Biochemist: The target is an ArsR family transcriptional regulator from a Bacteroidota bacterium.

Target sequence: METNFAIQIKNPTKRAIIRYLKKHKTSYLGEILKSLSLSYSKGYKYMEELKSEGLVENRLSPPKYNLVE

Starting minibinder: NEEEEEESEEEEEEMRRMDRVFRKIRRQLRKALKSGDYTKAYEIVKKYIKENPKYTGLIIQFASDVIYEFLEEAAEAQ

Co-folded model of the target and the binder:
Amino acid sequence: METNFAIQIKNPTKRAIIRYLKKHKTSYLGEILKSLSLSYSKGYKYMEELKSEGLVENRLSPPKYNLVE
Amino acid sequence: NEEEEEESEEEEEEMRRMDRVFRKIRRQLRKALKSGDYTKAYEIVKKYIKENPKYTGLIIQFASDVIYEFLEEAAEAQ
Repeated sequence: METNFAIQIKNPTKRAIIRYLKKHKTSYLGEILKSLSLSYSKGYKYMEELKSEGLVENRLSPPKYNLVE
Repeated sequence: NEEEEEESEEEEEEMRRMDRVFRKIRRQLRKALKSGDYTKAYEIVKKYIKENPKYTGLIIQFASDVIYEFLEEAAEAQ
């Protein structure tokens, strides 16, 4: 049994982003930010961190964010 | 991780600067898209990339979000 969540995510905003993407599957960044009341720069910072941690990606066409399976 | 307040303060100032840039891009880009001036829309994005080359990828992604949001709104209004 693999539990990546137990190891990696203490930040409540990152957890909220992951919950949002679990529910919605894919989303544009603006939709995530509106739902979570985040500024664009903070949202990009968190998403960049989540991408570097291997948890999200935005390689779809159109380039919506999704969790890395 | 939580012990880097000086870097956090400089990072926050840079984030506020970029938030101002994003608001300008959104406003200008939506105006060009509403008028159907797609050459202007392209020039707006190119201008802000030239002024902020460190943030090229983020600006492209933000502009893409604005364009897709606009197109979805236009399709729903029709």

Structural biologist: All structures and binding effects here come from computation rather than measurement.

Biochemist: Do M15Q and D19Q, in the binder's first helix, weaken binding?

Structural biologist: Yes, the prediction is weaker. M15 lies against target S41, K42 and K45, while D19 hydrogen-bonds to target S39 and S41. With both glutamines, no reliable binding arrangement emerges, and either could be responsible. The starting design remains the reference.

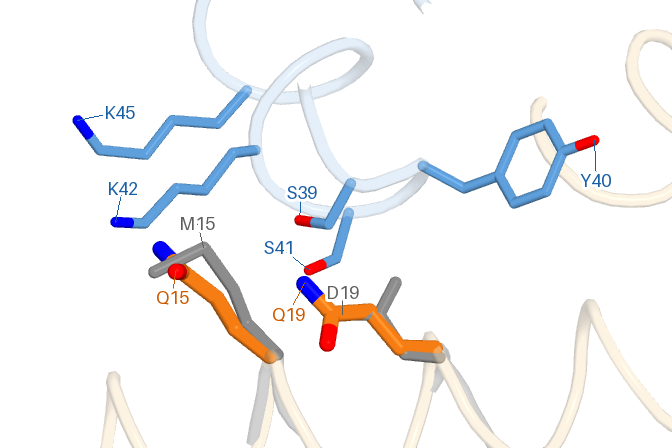
M15Q and D19Q overlaid on the earlier pose near target S39, S41, K42 and K45, with old side chains gray, new ones orange and target residues blue. These views use one predicted model apiece and draw its polar contacts as dashes; the text follows the consensus of the predictions, so the two can differ.

Biochemist: What is the expected outcome of F22L, in the same helix?

Structural biologist: Likely improved, so this becomes the reference. Leucine keeps phenylalanine's contact with target Y40. Binder L58 also gains contacts with target Y40 and S41, and binder D65 hydrogen-bonds to that tyrosine. The smaller side chain may let the third helix settle closer.

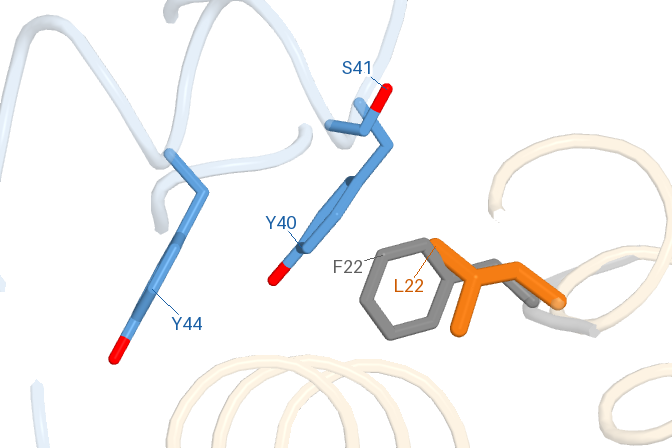
F22L beside target Y40, S41 and Y44.

Biochemist: Explain what E12L with L58M does.

Structural biologist: Predicted binding is essentially unchanged, so the reference stays. E12L removes a salt bridge to target K42. In the third helix, M58 keeps leucine's contacts with target Y40, S41 and Y44 but loses a backbone hydrogen bond to Y44, while binder F62 gains one to Y40. Losses and gains may cancel.

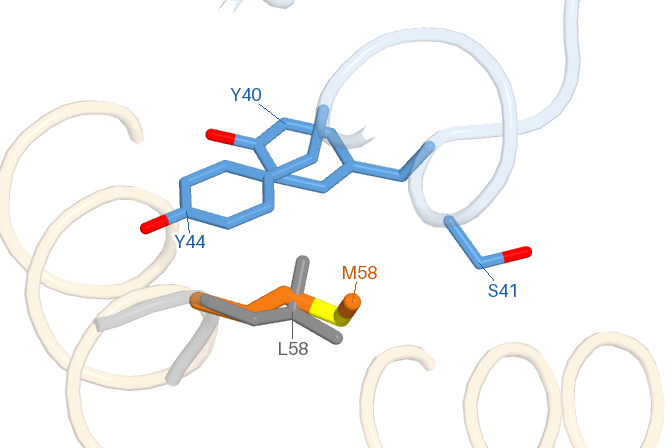
L58M beside target Y40, S41 and Y44.

Biochemist: Does F62I, in the third helix, make a weaker binder?

Structural biologist: Yes, much weaker in the prediction. Isoleucine still touches target Y40, but binder L58 loses target Y40 and S41, and binder M15 loses target K42. Binder Q61 gains target L29, yet the flat phenyl ring seems to support the surrounding packing better than a branched chain.

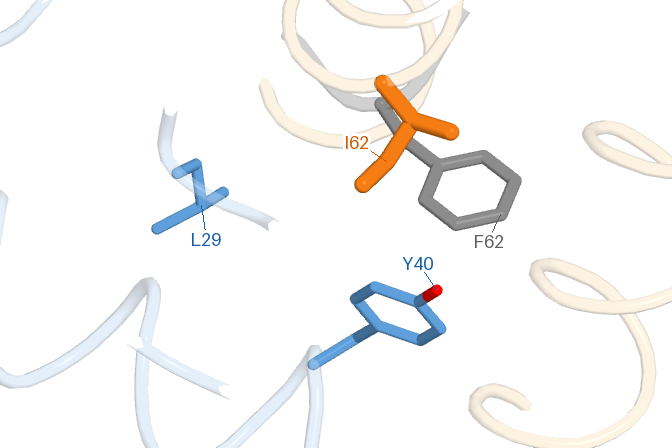
F62I with target L29 and Y40.

Biochemist: How should E11K with F62Y compare with the reference?

Structural biologist: Likely impaired. Binder E11 only grazes target K45, lysine finds no lasting partner, and Y62 retains the contact with target Y40. The contacts don't explain the loss; charge repulsion or a poorly accommodated hydroxyl could contribute.

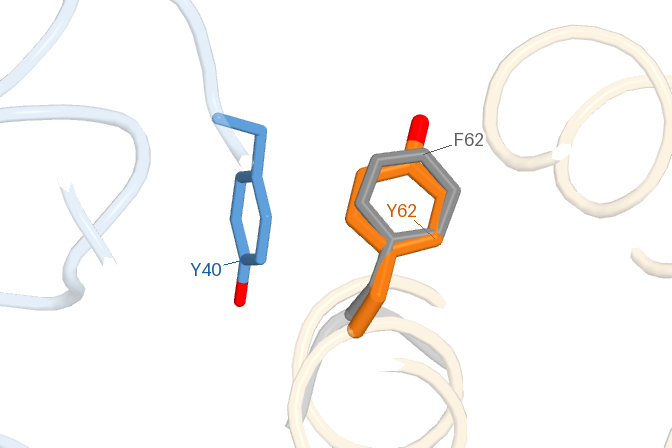
F62Y beside target Y40.

Biochemist: What do M15D and Q61Y do?

Structural biologist: They impair predicted binding. D15 forms a salt bridge with target K45 but gives up methionine's contact with target K42 and backbone hydrogen bond to target S41. In the third helix, Y61 rests against target Y44, P63 and Y65, without glutamine's hydrogen bonds to target Y40 and N58. The new contacts apparently cannot repay those losses.

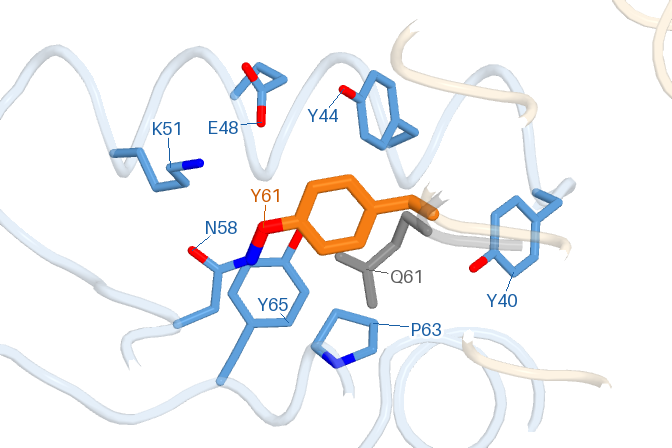
Q61Y among target Y40, Y44, N58, P63 and Y65.

Biochemist: Is the binder weaker with M15L and Y68H?

Structural biologist: It is predicted to be stronger, in fact, and both carry forward. L15 touches only target S41, and H68, in the third helix, keeps target Y28 while releasing P62 and P63. Binder S64 now contacts target P63, and binder Q61 hydrogen-bonds to that proline's backbone. Smaller side chains may allow a closer fit, though neither replacement can be credited alone.

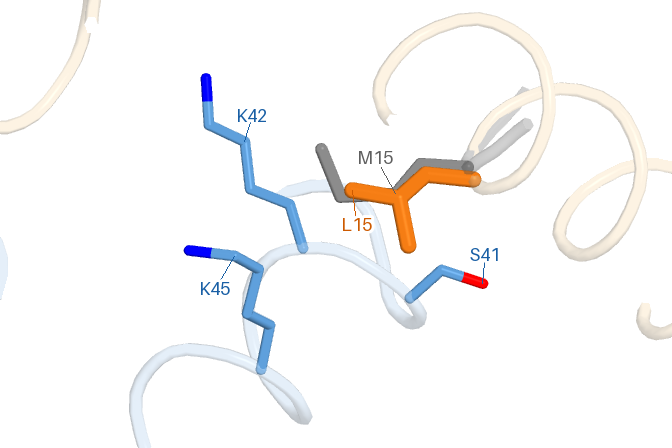
M15L near target S41, K42 and K45.

Biochemist: What is expected of E12L with L22E?

Structural biologist: Likely severely impaired, with no dependable bound pose. Binder E12 hardly reaches target K42 here, whereas L22 sits against target Y40. Since E12L appeared in a neutral pair earlier, I suspect the charge placed at a hydrophobic contact.

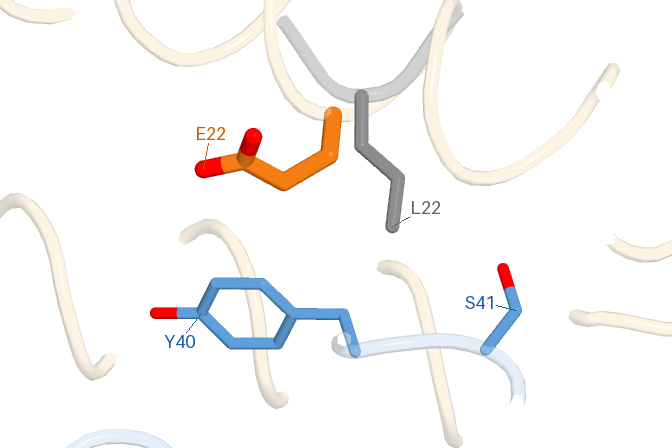
L22E near target Y40 and S41.

Biochemist: Explain the effect of L58F with E72P.

Structural biologist: They greatly impair modelled binding. F58 keeps leucine's contacts with target Y40, S41 and Y44, adding a backbone hydrogen bond to Y44. Neither residue at binder position 72 holds a target contact. The contacts offer no explanation, though proline could disrupt the third helix or phenylalanine could crowd the interface.

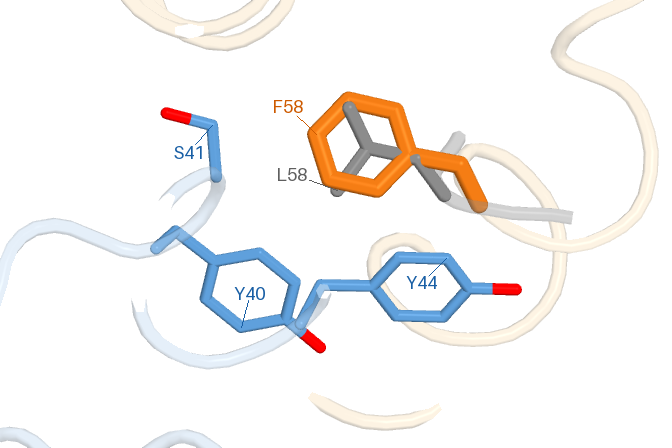
L58F beside target Y40, S41 and Y44.

Biochemist: Does L22Y weaken binding?

Structural biologist: Yes, the predicted loss is large. Tyrosine still meets target Y40, but the binder shifts. Its D19 trades a hydrogen bond to target S39 for one to the Y40 backbone, and its E11 loses a salt bridge to target K45. Leucine also beat phenylalanine, suggesting that rings are too bulky here.

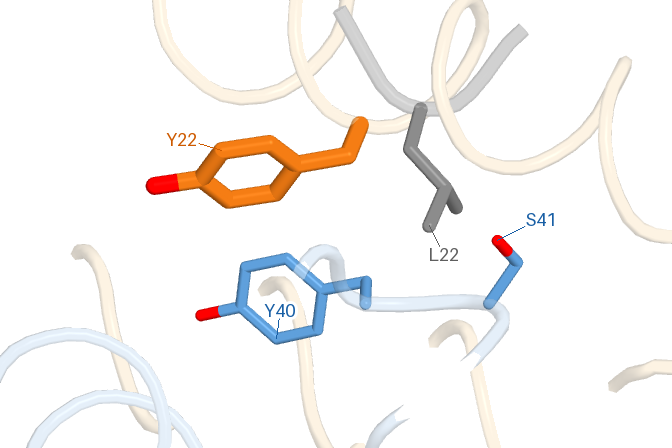
L22Y near target Y40 and S41.

Biochemist: How should G57K, in the third helix, compare?

Structural biologist: Likely impaired relative to the reference. Glycine and lysine both just brush target Y44, so the contacts leave this unexplained.

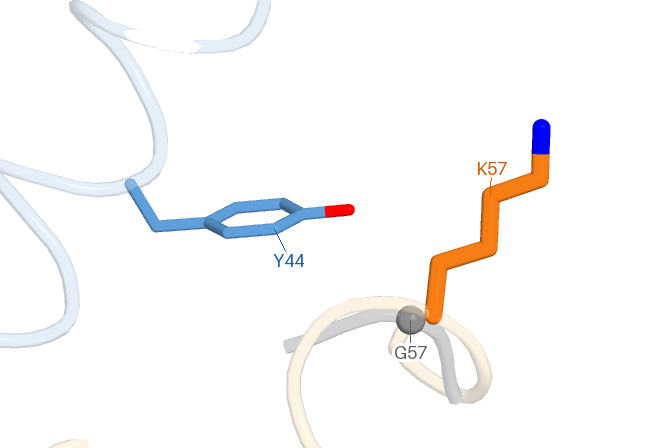
G57K beside target Y44.

Biochemist: What does L58M do alone?

Structural biologist: It enhances predicted binding and joins the reference. Methionine keeps target S41 and Y44, losing Y40 in this model, while binder F62 gains a backbone hydrogen bond to target Y40. The flexible, unbranched chain may ease the fit. E12L could have masked this benefit earlier, although the reference has also changed since.

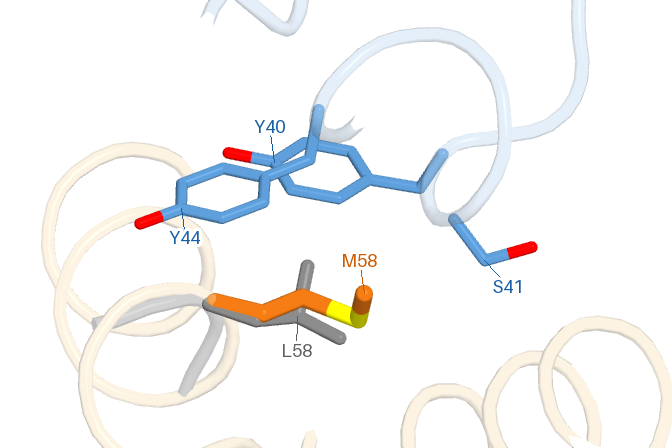
L58M with target Y40, S41 and Y44.

Biochemist: Do Y55N and S64Y make a weaker binder?

Structural biologist: No, a stronger one is predicted, and both are kept. Binder loop position 55 has no persistent target contact either way. In the third helix, serine touches only target P63, while Y64 covers P62 too; aromatic rings stack well on proline. Binder D65 gains target Y28, and binder M58 gains a backbone hydrogen bond to target Y44. S64Y is the plausible contributor, but this step doesn't isolate it.

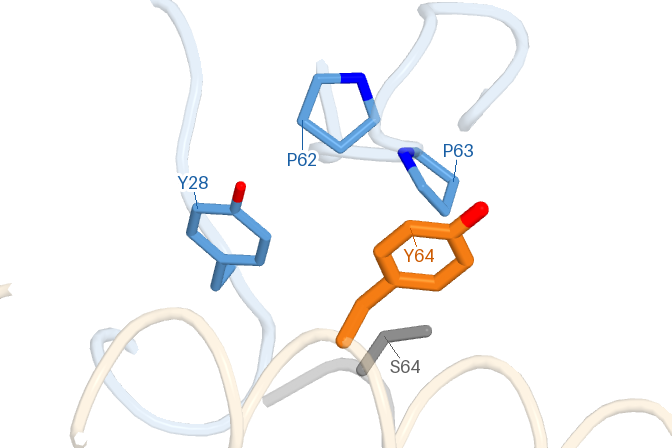
S64Y near target Y28, P62 and P63.

Biochemist: What is the expected outcome of D65N, next along that helix?

Structural biologist: Likely heavily impaired. Aspartate contacts target Y28 and hydrogen-bonds to target Y40 and the G30 backbone. Asparagine merely skims target Y40 and P63. Binder Q61 also loses its bonds to target Y40, N58 and P63, gaining only one to target Y65. The similar size suggests that the charged carboxylate, a strong hydrogen-bond acceptor, is what matters.

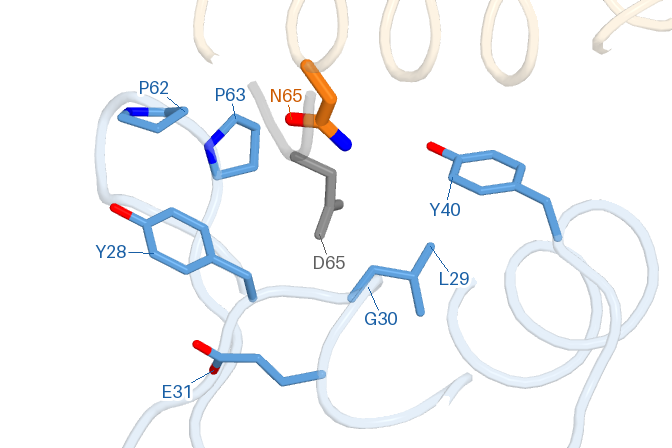
D65N among target Y28, G30, Y40 and P63.

Biochemist: What does G57A do?

Structural biologist: It sharply impairs predicted binding. Alanine, like glycine, scarcely touches target Y44. However, binder M58 loses its backbone bond to that residue, and binder Q61 exchanges bonds to target Y40 and P63 for one to target Y65. Given the lysine result, any side chain may disturb the local geometry, though why alanine costs more is unclear.

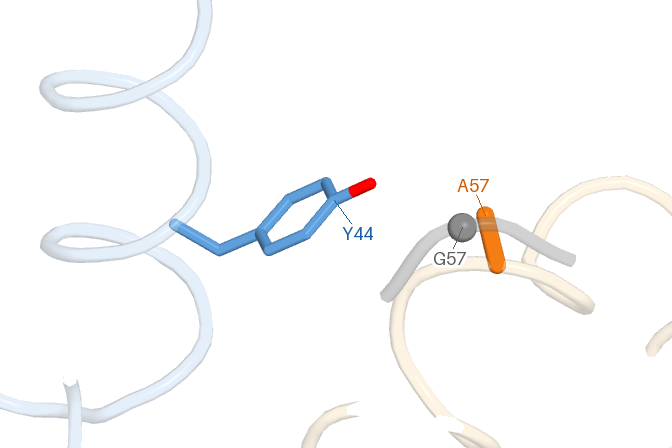
G57A beside target Y44.

Biochemist: Is binding weaker with D65T and E72R?

Structural biologist: Yes, far weaker by prediction. R72 removes a like-charge pairing with target E31 but finds no stable partner. T65 loses aspartate's hydrogen bonds, and binder Q61 again loses its bonds to target Y40, N58 and P63. The resemblance to D65N points to the missing carboxylate, although the two replacements aren't separated.

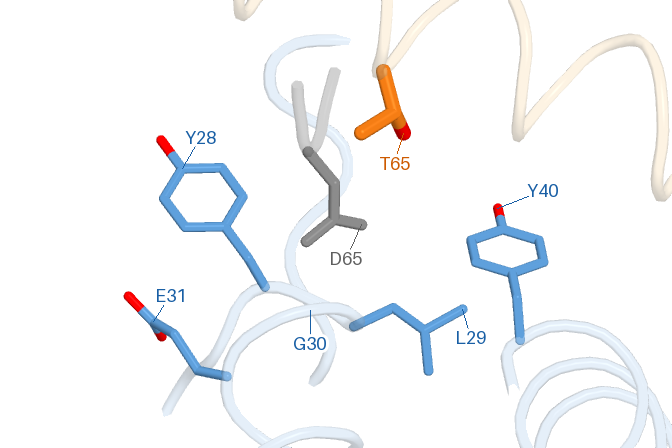
D65T near target Y28, G30, E31 and Y40.

Biochemist: Which design is best overall?

Structural biologist: The one carrying M15L, F22L, Y55N, L58M, S64Y and Y68H. It is predicted to bind far better than the start, with a confidently modelled interface.

Final sequence: NEEEEEESEEEEEELRRMDRVLRKIRRQLRKALKSGDYTKAYEIVKKYIKENPKNTGMIIQFAYDVIHEFLEEAAEAQ

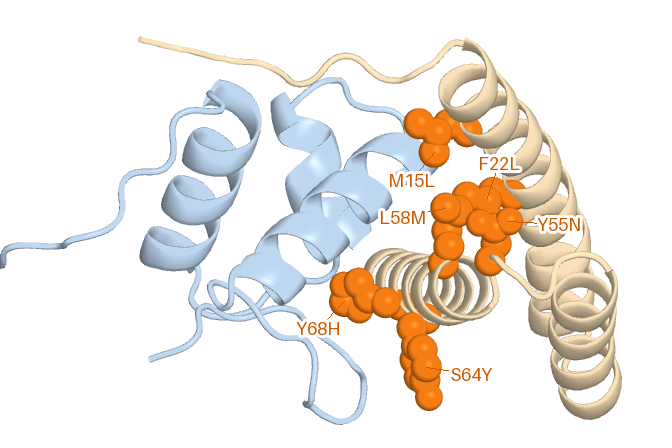
The final complex, with the target pale blue, the binder pale orange and side chains that differ from the start as orange spheres.

Biochemist: What does this target want from a binder?

Structural biologist: The predictions favor snug hydrophobic packing around target Y40, S41 and Y44, with leucine at binder position 22, methionine at 58, phenylalanine at 62 and glycine at 57. Leucine at 15, tyrosine at 64 and histidine at 68 also fit, though each arrived in a pair; the last two cover the target's P62, P63 and Y28.

They also favor keeping the polar anchors: binder D65 for target G30 and Y40, binder Q61 for target Y40, N58 and P63, and binder D19 for target S39 and S41. The evidence is clearest for D65.

They argue against rings or negative charge at binder position 22, isoleucine at 62, side chains at 57 and loss of the carboxylate at 65. Proline in the third helix is suspect too, on weaker evidence.